The target, a bacterial XRE family transcriptional regulator: MHLQSGETLRALMKQRGFSMARMGRYAGVSQSFIHRLCTGEKRSCKPRTAEHIAEALDVPVSLLFVLKESPTRGRNVHGSSTRKGSAA

The starting antibody Fv, numbered sequentially along each chain: VH: QVQLQESGPGLVKPSETLSLTCTVSGGSINSHNWNWIRQPPGKGLEWIGYIFLKDDLDYNPSLKSRVSISTDTSKNQFSLKLSSVTAADTAVYYCVRAGELRTGDDDEDTVNALDIWGQGTMVTVSS VL: DIQLTQSPSFLSASVGDRVTITCRASQGVRNLLAWYQQKPGKAPNLLIYAASFLHSGVPSRFSGSGSGTEFTLTISSLQPEDFATYYCQQYRSDPLTFGQGTKLEIK

This is the structural model for those sequences.
């Protein structure tokens, strides 16, 4: 899954009282990985990691992450993912 | 080779502030998160809190109102202040690094566990 | 807070024995559990992280298993240097918490 904005992730973490290490523990990754997501040095993670991050912040996964884009269209061909894009 | 060394007074009077410093050698304090952990004599281990960079920190809720952890990047040190101490705060205090430890081949296959410990310093709170 | 309860709290064993120590968590911690060895007057040393991963330099007679709420540390053939206190520790949630310890002594 692709992270839409590291800046938004960090801002939401601060608002919800999550340090990078606390988020790392919740998501089952290291603090360094969370830091790289927040700075934009890393822009993707496994779906399960994305789900844990969104759960910790009490937001829908689609607020922070999108499915990895198809080379031909730039979005997932699953029907449900197109409806999530219309809700933004 | 990373090494941690605690320093500070071994005896503190009740109601005063316990103040400890951890000096890091063989690595930068900006690279990892740094923890304080204590152990009362003959008892188990209690996590006090951690800091990463200057402002990414958490404290144990049981101590939060009395605890401050800070860094001094120019000296490659991080410090603990615990205010309003009582005899219950008598313990060995450890500074501890949370390592970046691998669980697989991918970038995100890494977790934080407490991999490098200082030798510990005994702090006695005595009236 | 996630409470960790170790079993047994005290264990007497002989060199060469297979030793198993258990750790039970009050809530699920996935695999975010570590094991430490502490000898008298010394700091703890990391043995196992992420439930089953052997830390660098730790002898292969140590192993860990489990997930969720039930975990084990096993020493396959006890050596004289293994007489120590062993702690489990969860790092899924703040505050980080430790088990009460298991003291392993020579029989």
């Amino acid at each position: 899954m692709h992270l839409q904005s590291g800046e938004t992730l960090r801002a939401l973490m601060k608002q919800r009282g999550f340090s990078m290490a606390r988020m790392g523990r919740y998501a089952g990754v290291s603090q360094s990985f969370i830091h790289r997501l927040c700075t934009g040095e890393k822009r993707s993670c496994k779906p399960r990691t994305a789900e844990h991050i969104a759960e910790a912040l009490d937001v829908p996964v689609s607020l922070l992450f999108v499915l990895k884009e198809s080379p031909t269209r730039g979005r997932n061909v699953h029907g449900s993912s197109t409806r999530k894009g219309s809700a933004a | 080779q990373v090494q941690l060394q605690e320093s500070g007074p071994g005896l503190v009077k009740p109601s005063e502030t316990l103040s400890l410093t951890c000096t890091v050698s063989g690595g930068s304090i900006n690279s990892h998160n740094w923890n304080w952990i204590r152990q009362p004599p003959g008892k188990g281990l209690e996590w006090i809190g951690y800091i990463f960079l200057k402002d990414d920190l958490d404290y144990n809720p049981s101590l939060k109102s009395r605890v401050s952890i800070s860094t001094d990047t120019s000296k490659n040190q991080f410090s603990l202040k615990l205010s309003s101490v009582t005899a219950a705060d008598t313990a060995v205090y450890y500074c501890v690094r949370a390592g970046e430890l691998r669980t697989g081949d991918d970038d995100e296959d890494t977790v934080n566990a407490l991999d490098i410990w200082g030798q510990g310093t005994m702090v006695t709170v005595s009236s | 807070d996630i409470q960790l309860t170790q079993s047994p709290s005290f264990l007497s064993a002989s060199v060469g024995d297979r030793v198993t120590i258990t750790c039970r968590a009050s809530q699920g911690v996935r695999n975010l559990l570590a094991w430490y060895q502490q000898k008298p007057g010394k700091a703890p040393n990391l043995l196992i992280y992420a439930a089953s991963f052997l830390h660098s330099g730790v002898p292969s007679r140590f192993s860990g298993s489990g997930s969720g709420t039930e975990f084990t540390l096993t020493i396959s053939s006890l050596q004289p240097e293994d007489f120590a206190t062993y702690y489990c520790q969860q790092y899924r949630s703040d505050p980080l918490t430790f088990g009460q310890g298991t003291k392993l002594e020579i029989k």

The site was a patch of helices and loops rich in basic residues. At the start, heavy CDR-H2 lay against target S19, M20, Q31 and H35, while the acidic CDR-H3 reached from target S30 to K42 and K46. The light chain covered target R22, R25, Y26 and H52. Nothing was measured in a lab: every structure and outcome was computed. Each mutant was made from, and compared with, the best design so far, called the reference.

Heavy F52T/D56Q was predicted to leave binding about unchanged, so the starting design remained the reference. Heavy F52 had rested against target M20, Q31 and H35, whereas threonine only grazed the surface. Heavy Q56 kept the hydrogen bond to the target M20 backbone but lost the salt bridge to R10. New hydrogen bonds from heavy Y50 and E100 may have offset these losses.

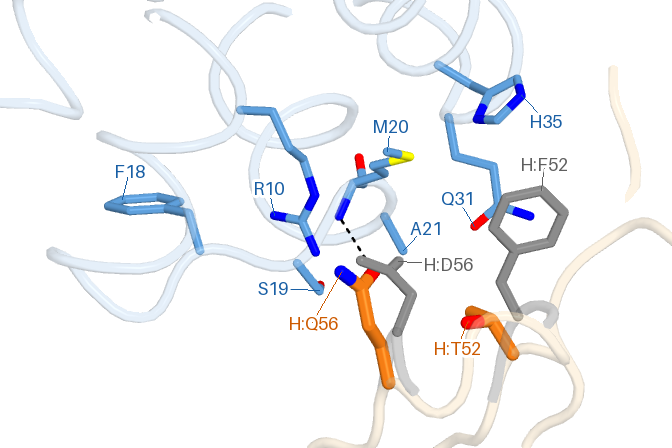
Heavy F52T/D56Q near target R10, M20, Q31 and H35, with old side chains gray, new ones orange and target residues blue. Only one of the repeated predictions is pictured each time, with dashes for its possible hydrogen bonds; some don't hold up in repeat predictions, and the text doesn't count them.

With heavy N112D/light R30W, modelled binding moved upward, and this mutant became the reference. Light R30 had hydrogen-bonded to target H52 and the Y26 backbone; tryptophan instead lay across Y26, G28 and H52, a surface that may suit a broad ring. Heavy D112 kept its bond to the target Q31 backbone and brought negative charge to a basic site. Either change could have supplied the gain.

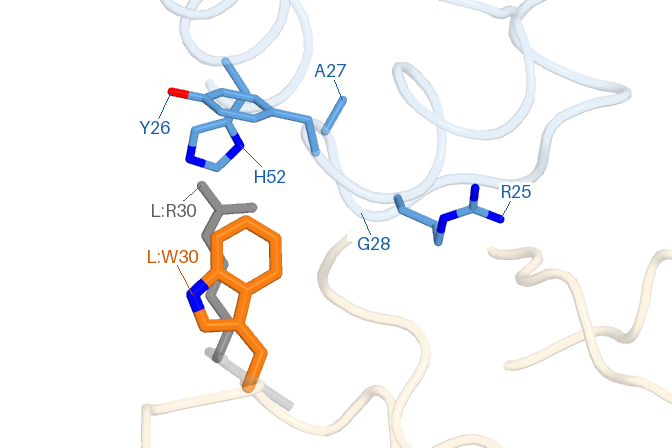
Light R30W beside target Y26, G28 and H52.

Against the reference, heavy H32Y was predicted to be better, and it was carried forward. Histidine had only brushed target Q31, whereas the tyrosine bonded to it through its backbone. Heavy N33, heavy D107 and light R92 also gained contacts, so the ring may have helped by settling the loops.

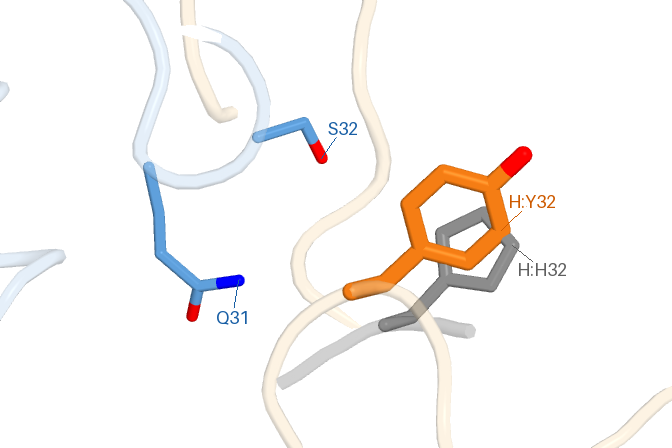
Heavy H32Y beside target Q31 and S32.

Heavy F52T/D107Q greatly weakened predicted binding. Threonine again gave up the phenylalanine's packing, while heavy Q107 lost a salt bridge and a hydrogen bond to target R36, along with close contact with F33. The earlier tolerance of heavy F52T casts suspicion on the lost charge, although that mutant had a different partner change and background.

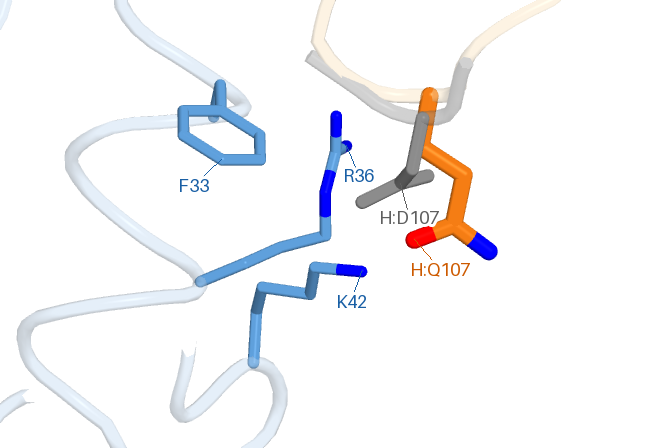
Heavy D107Q with target F33, R36 and K42.

After heavy E108D, computed binding moved neither clearly up nor down, and the change was not kept. The shorter acid still lay against target F33, C45 and K46 and hydrogen-bonded to T49 and the K46 backbone. Either length apparently placed the carboxylate within reach.

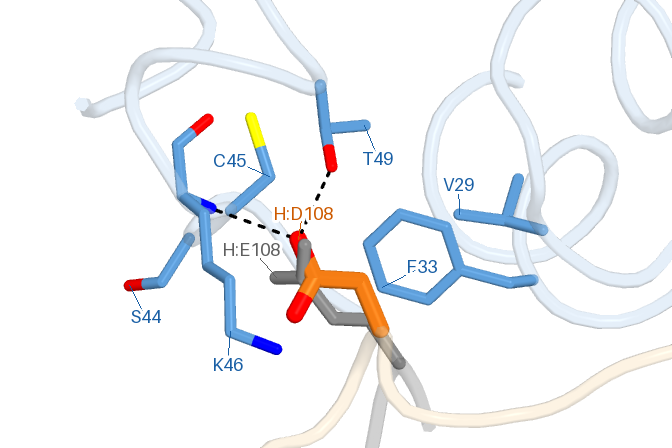
Heavy E108D among target F33, C45, K46 and T49.

Heavy T110S came out roughly equivalent to the reference in the prediction and was also left behind. Serine preserved both the backbone pairing and the side-chain hydrogen bond with target S30, suggesting that threonine's methyl group contributed little.

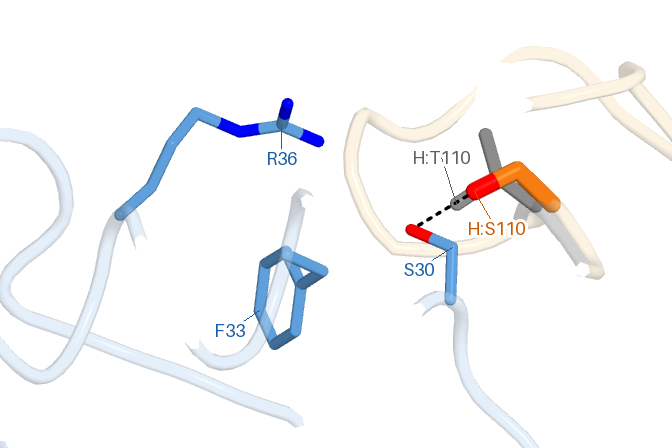
Heavy T110S near target S30, F33 and R36.

Heavy E108V/light R92S was predicted to weaken binding sharply. Valine still touched target F33 but had no carboxylate to bond with T49 or the K46 backbone. Light S92 lost arginine's bond to the target R25 backbone and its packing against Y26. Both chains gave up polar contacts, so the cost could not be assigned to one.

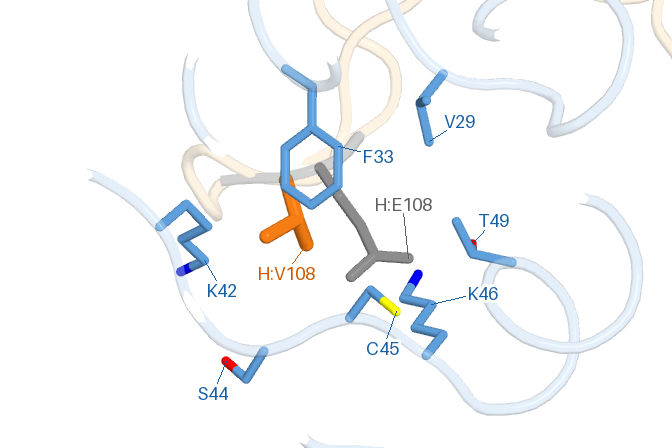
Heavy E108V facing target F33, C45, K46 and T49.

Modelled binding fell with heavy D56W/light L32P. Tryptophan spread over target R10, M13, K14, S19 and M20, but sacrificed the aspartate's salt bridge and hydrogen bond. Proline made no stable target contact, and nearby light W30 lost its hold on target Y26 and A27, perhaps because the loop was distorted. Wider contact at one position did not guarantee a better design.

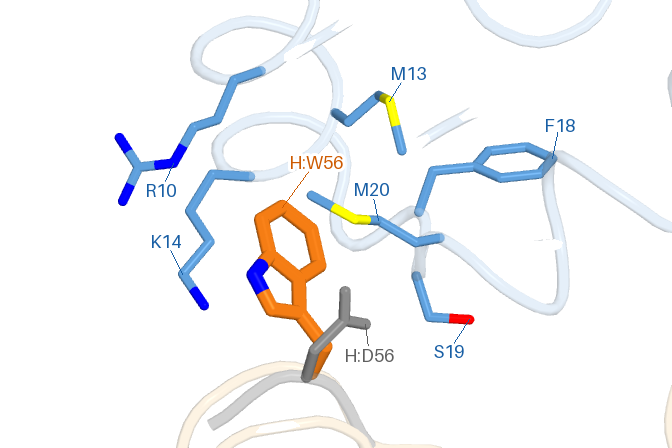
Heavy D56W with target R10, M13, K14, S19 and M20.

Compared with the reference, heavy E108V/light W30Y was computed to be far worse. Valine again removed the hydrogen bonds to target K46 and T49. Light Y30 found no lasting contact where tryptophan had covered target Y26, A27, G28 and H52, which suggested that a smaller ring could not span that surface.

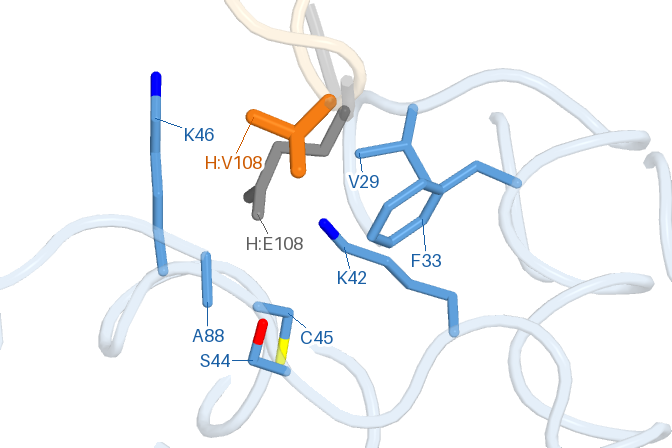
Heavy E108V near target F33, C45 and K46.

Heavy T110P/light D94Y substantially weakened predicted binding. Proline retained the backbone pairing with target S30 but lacked the hydroxyl that threonine and serine had both offered it. Light Y94 replaced a salt bridge to target R25 with a hydrogen bond, probably a poorer match for arginine. Heavy F52 also came away from target M20 and H35.

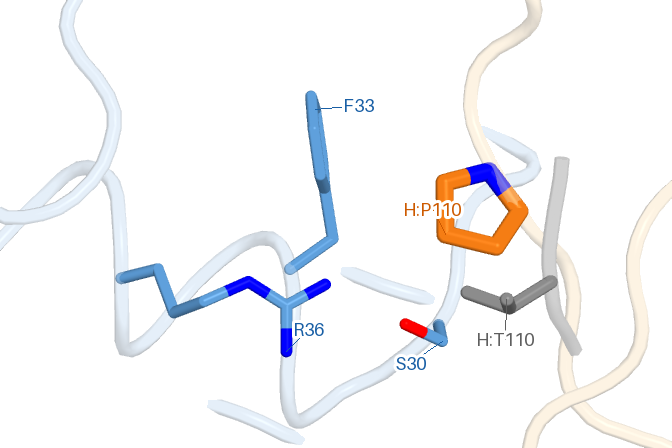
Heavy T110P beside target S30, F33 and R36.

With heavy D56L/E100S, expected binding dropped steeply. Leucine kept only packing against target M20, losing the aspartate's polar contacts. Heavy E100 had hydrogen-bonded to target S30 and paired with R36, whereas the short, neutral serine merely skimmed S30 and S32. Removing two acids plausibly spoiled the charge match with the site.

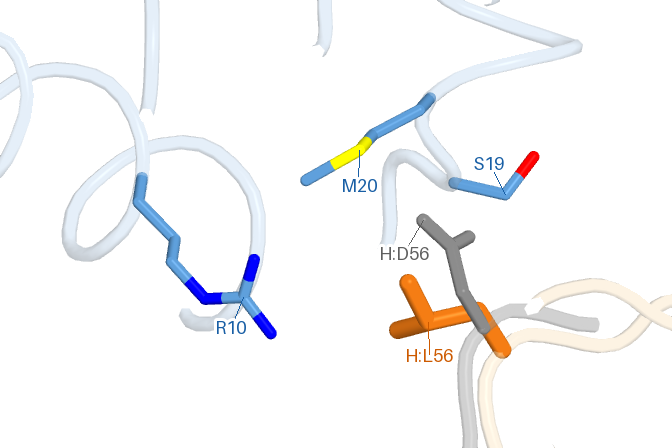
Heavy D56L next to target R10, S19 and M20.

Heavy D112T/light R92W fared far worse than the reference in the prediction. Threonine lost the bond to the target Q31 backbone. Tryptophan lay against target R25, Y26 and R83 but did not reproduce arginine's bond to the R25 backbone. The antibody also shifted on the target, so these bonds may have helped fix its orientation.

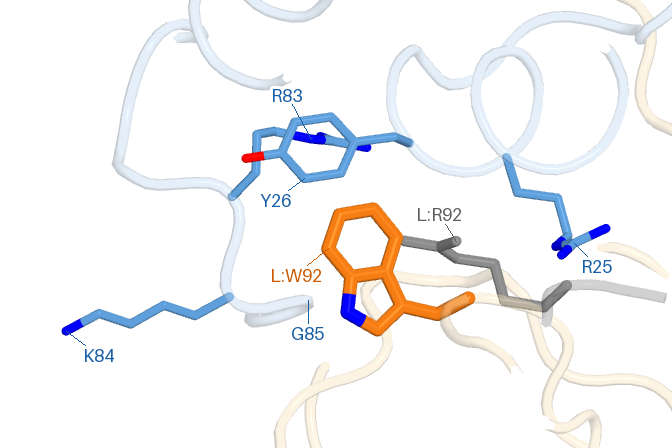
Light R92W with target R25, Y26 and R83.

Heavy F52Y/light R92N was predicted to weaken binding severely. Tyrosine met the same target residues as phenylalanine, so its contacts did not explain the drop. Light N92 lost the bond to the target R25 backbone and the contact with Y26. That made it the likelier cause, though a penalty from the tyrosine hydroxyl could not be excluded.

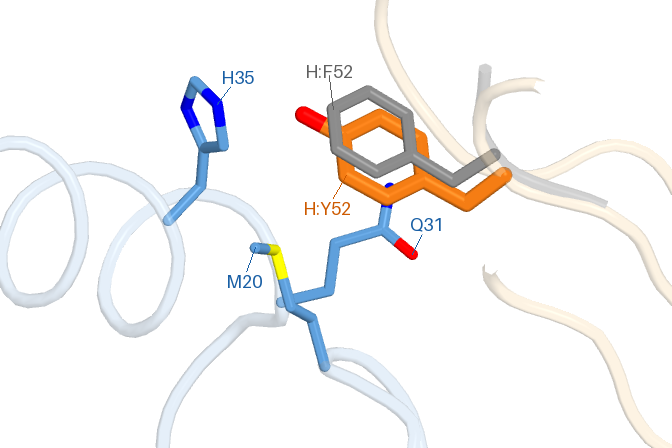
Heavy F52Y among target M20, Q31 and H35.

After heavy E108D/light Y91F, modelled binding rose, and both changes entered the reference. Heavy D108 kept the glutamate's contacts and added a salt bridge to target K46. Light F91 settled against target R25, which tyrosine had scarcely reached, and heavy D112 gained a salt bridge to that same arginine. Heavy D107 meanwhile switched from target R36 to K42. Since heavy E108D alone had been neutral, the gain probably came from light Y91F or from the combination.

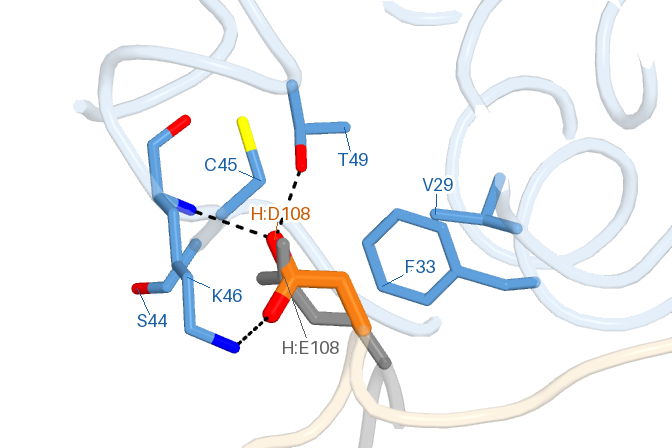
Heavy E108D beside target F33, C45, K46 and T49.

Set against this reference, heavy F52L/D106T was predicted to be far worse. Leucine reached target M20 and Q31 but not H35, and threonine touched target K46 without the former salt bridge. The pairing of heavy D112 with target R25 also disappeared. Reduced packing and lost charge pairs may both have mattered.

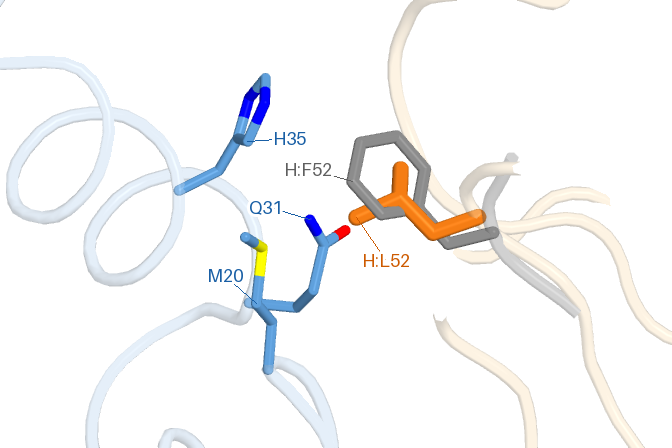
Heavy F52L facing target M20, Q31 and H35.

Heavy D56Y/D108V greatly weakened computed binding. Tyrosine lost the bond to the target M20 backbone, valine lost the polar network around target K46 and T49, and the antibody changed position. Every mutant with valine at heavy 108 had fared far worse, consistent with a need for an acid there, although each carried a second change.

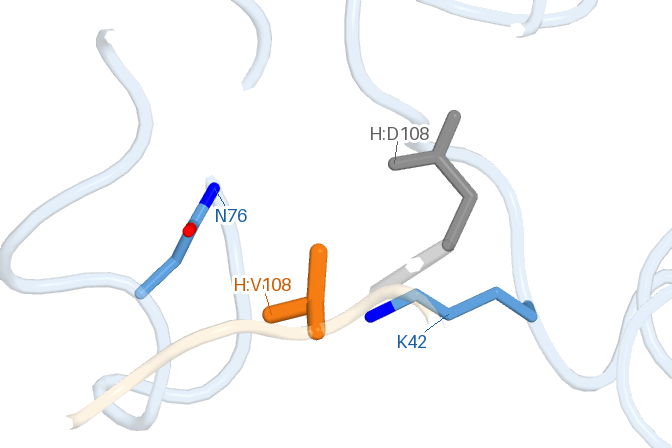
Heavy D108V near target K42 and N76, with the old binder laid onto the new pose.

Predicted binding moved downward with heavy F52P/light D94N, leaving the reference in place. Proline held none of the ring's contacts with target M20, Q31 and H35. Asparagine could hydrogen-bond to target R25 but could not balance its charge, and heavy D112 lost its salt bridge there too. Either region could have accounted for the decline.

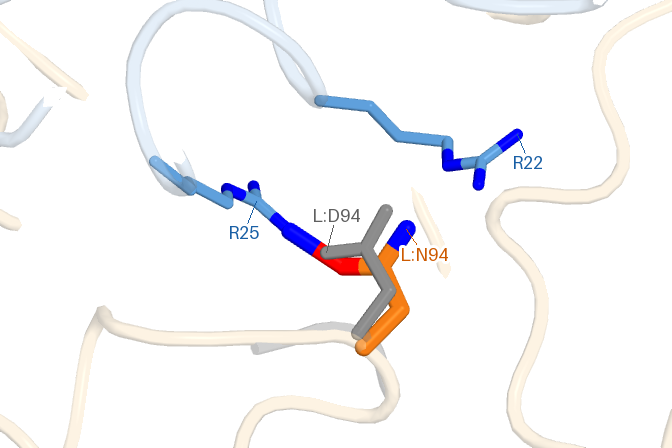
Light D94N beside target R22 and R25.

The best design carried heavy H32Y/E108D/N112D and light R30W/Y91F. It was predicted to bind far better than the start, with a confidently modelled interface.

Its sequence: VH: QVQLQESGPGLVKPSETLSLTCTVSGGSINSYNWNWIRQPPGKGLEWIGYIFLKDDLDYNPSLKSRVSISTDTSKNQFSLKLSSVTAADTAVYYCVRAGELRTGDDDDDTVDALDIWGQGTMVTVSS VL: DIQLTQSPSFLSASVGDRVTITCRASQGVWNLLAWYQQKPGKAPNLLIYAASFLHSGVPSRFSGSGSGTEFTLTISSLQPEDFATYYCQQFRSDPLTFGQGTKLEIK

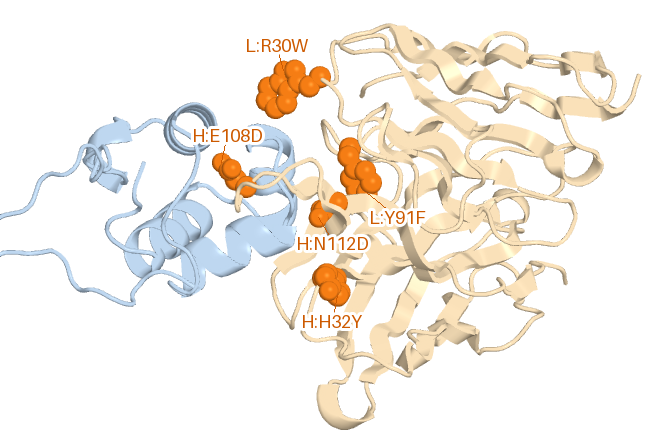
The final complex, with the target pale blue, the binder pale orange and side chains that differ from the start as orange spheres.

Overall, the predictions favored acids facing this target's basic residues: heavy E100 at target R36, heavy D107 at K42, heavy D106, D108 and D109 around K46, and heavy D112 with light D94 at R25. They also favored hydrogen bonds to the target backbone, from heavy D56, D108 and D112 and light R92. Heavy 108 accepted either acid, and heavy 110 either small hydroxyl side chain beside target S30.

Aromatic rings supplied the complementary packing: light W30 across target Y26 to G28 and H52, light F91 against target R25, and heavy F52 over target M20, Q31 and H35, though one mutant lost that last ring without clear cost. Tyrosine was favored at heavy 32, perhaps for loop shape, since its direct bond did not persist in the final design.

The predictions argued against neutralizing the CDR-H3 acids or light D94, replacing light R92, putting hydrophobic side chains at heavy 56, and introducing proline into the contact loops. These warnings all came from paired changes, so they were firmer as a pattern than for any single position.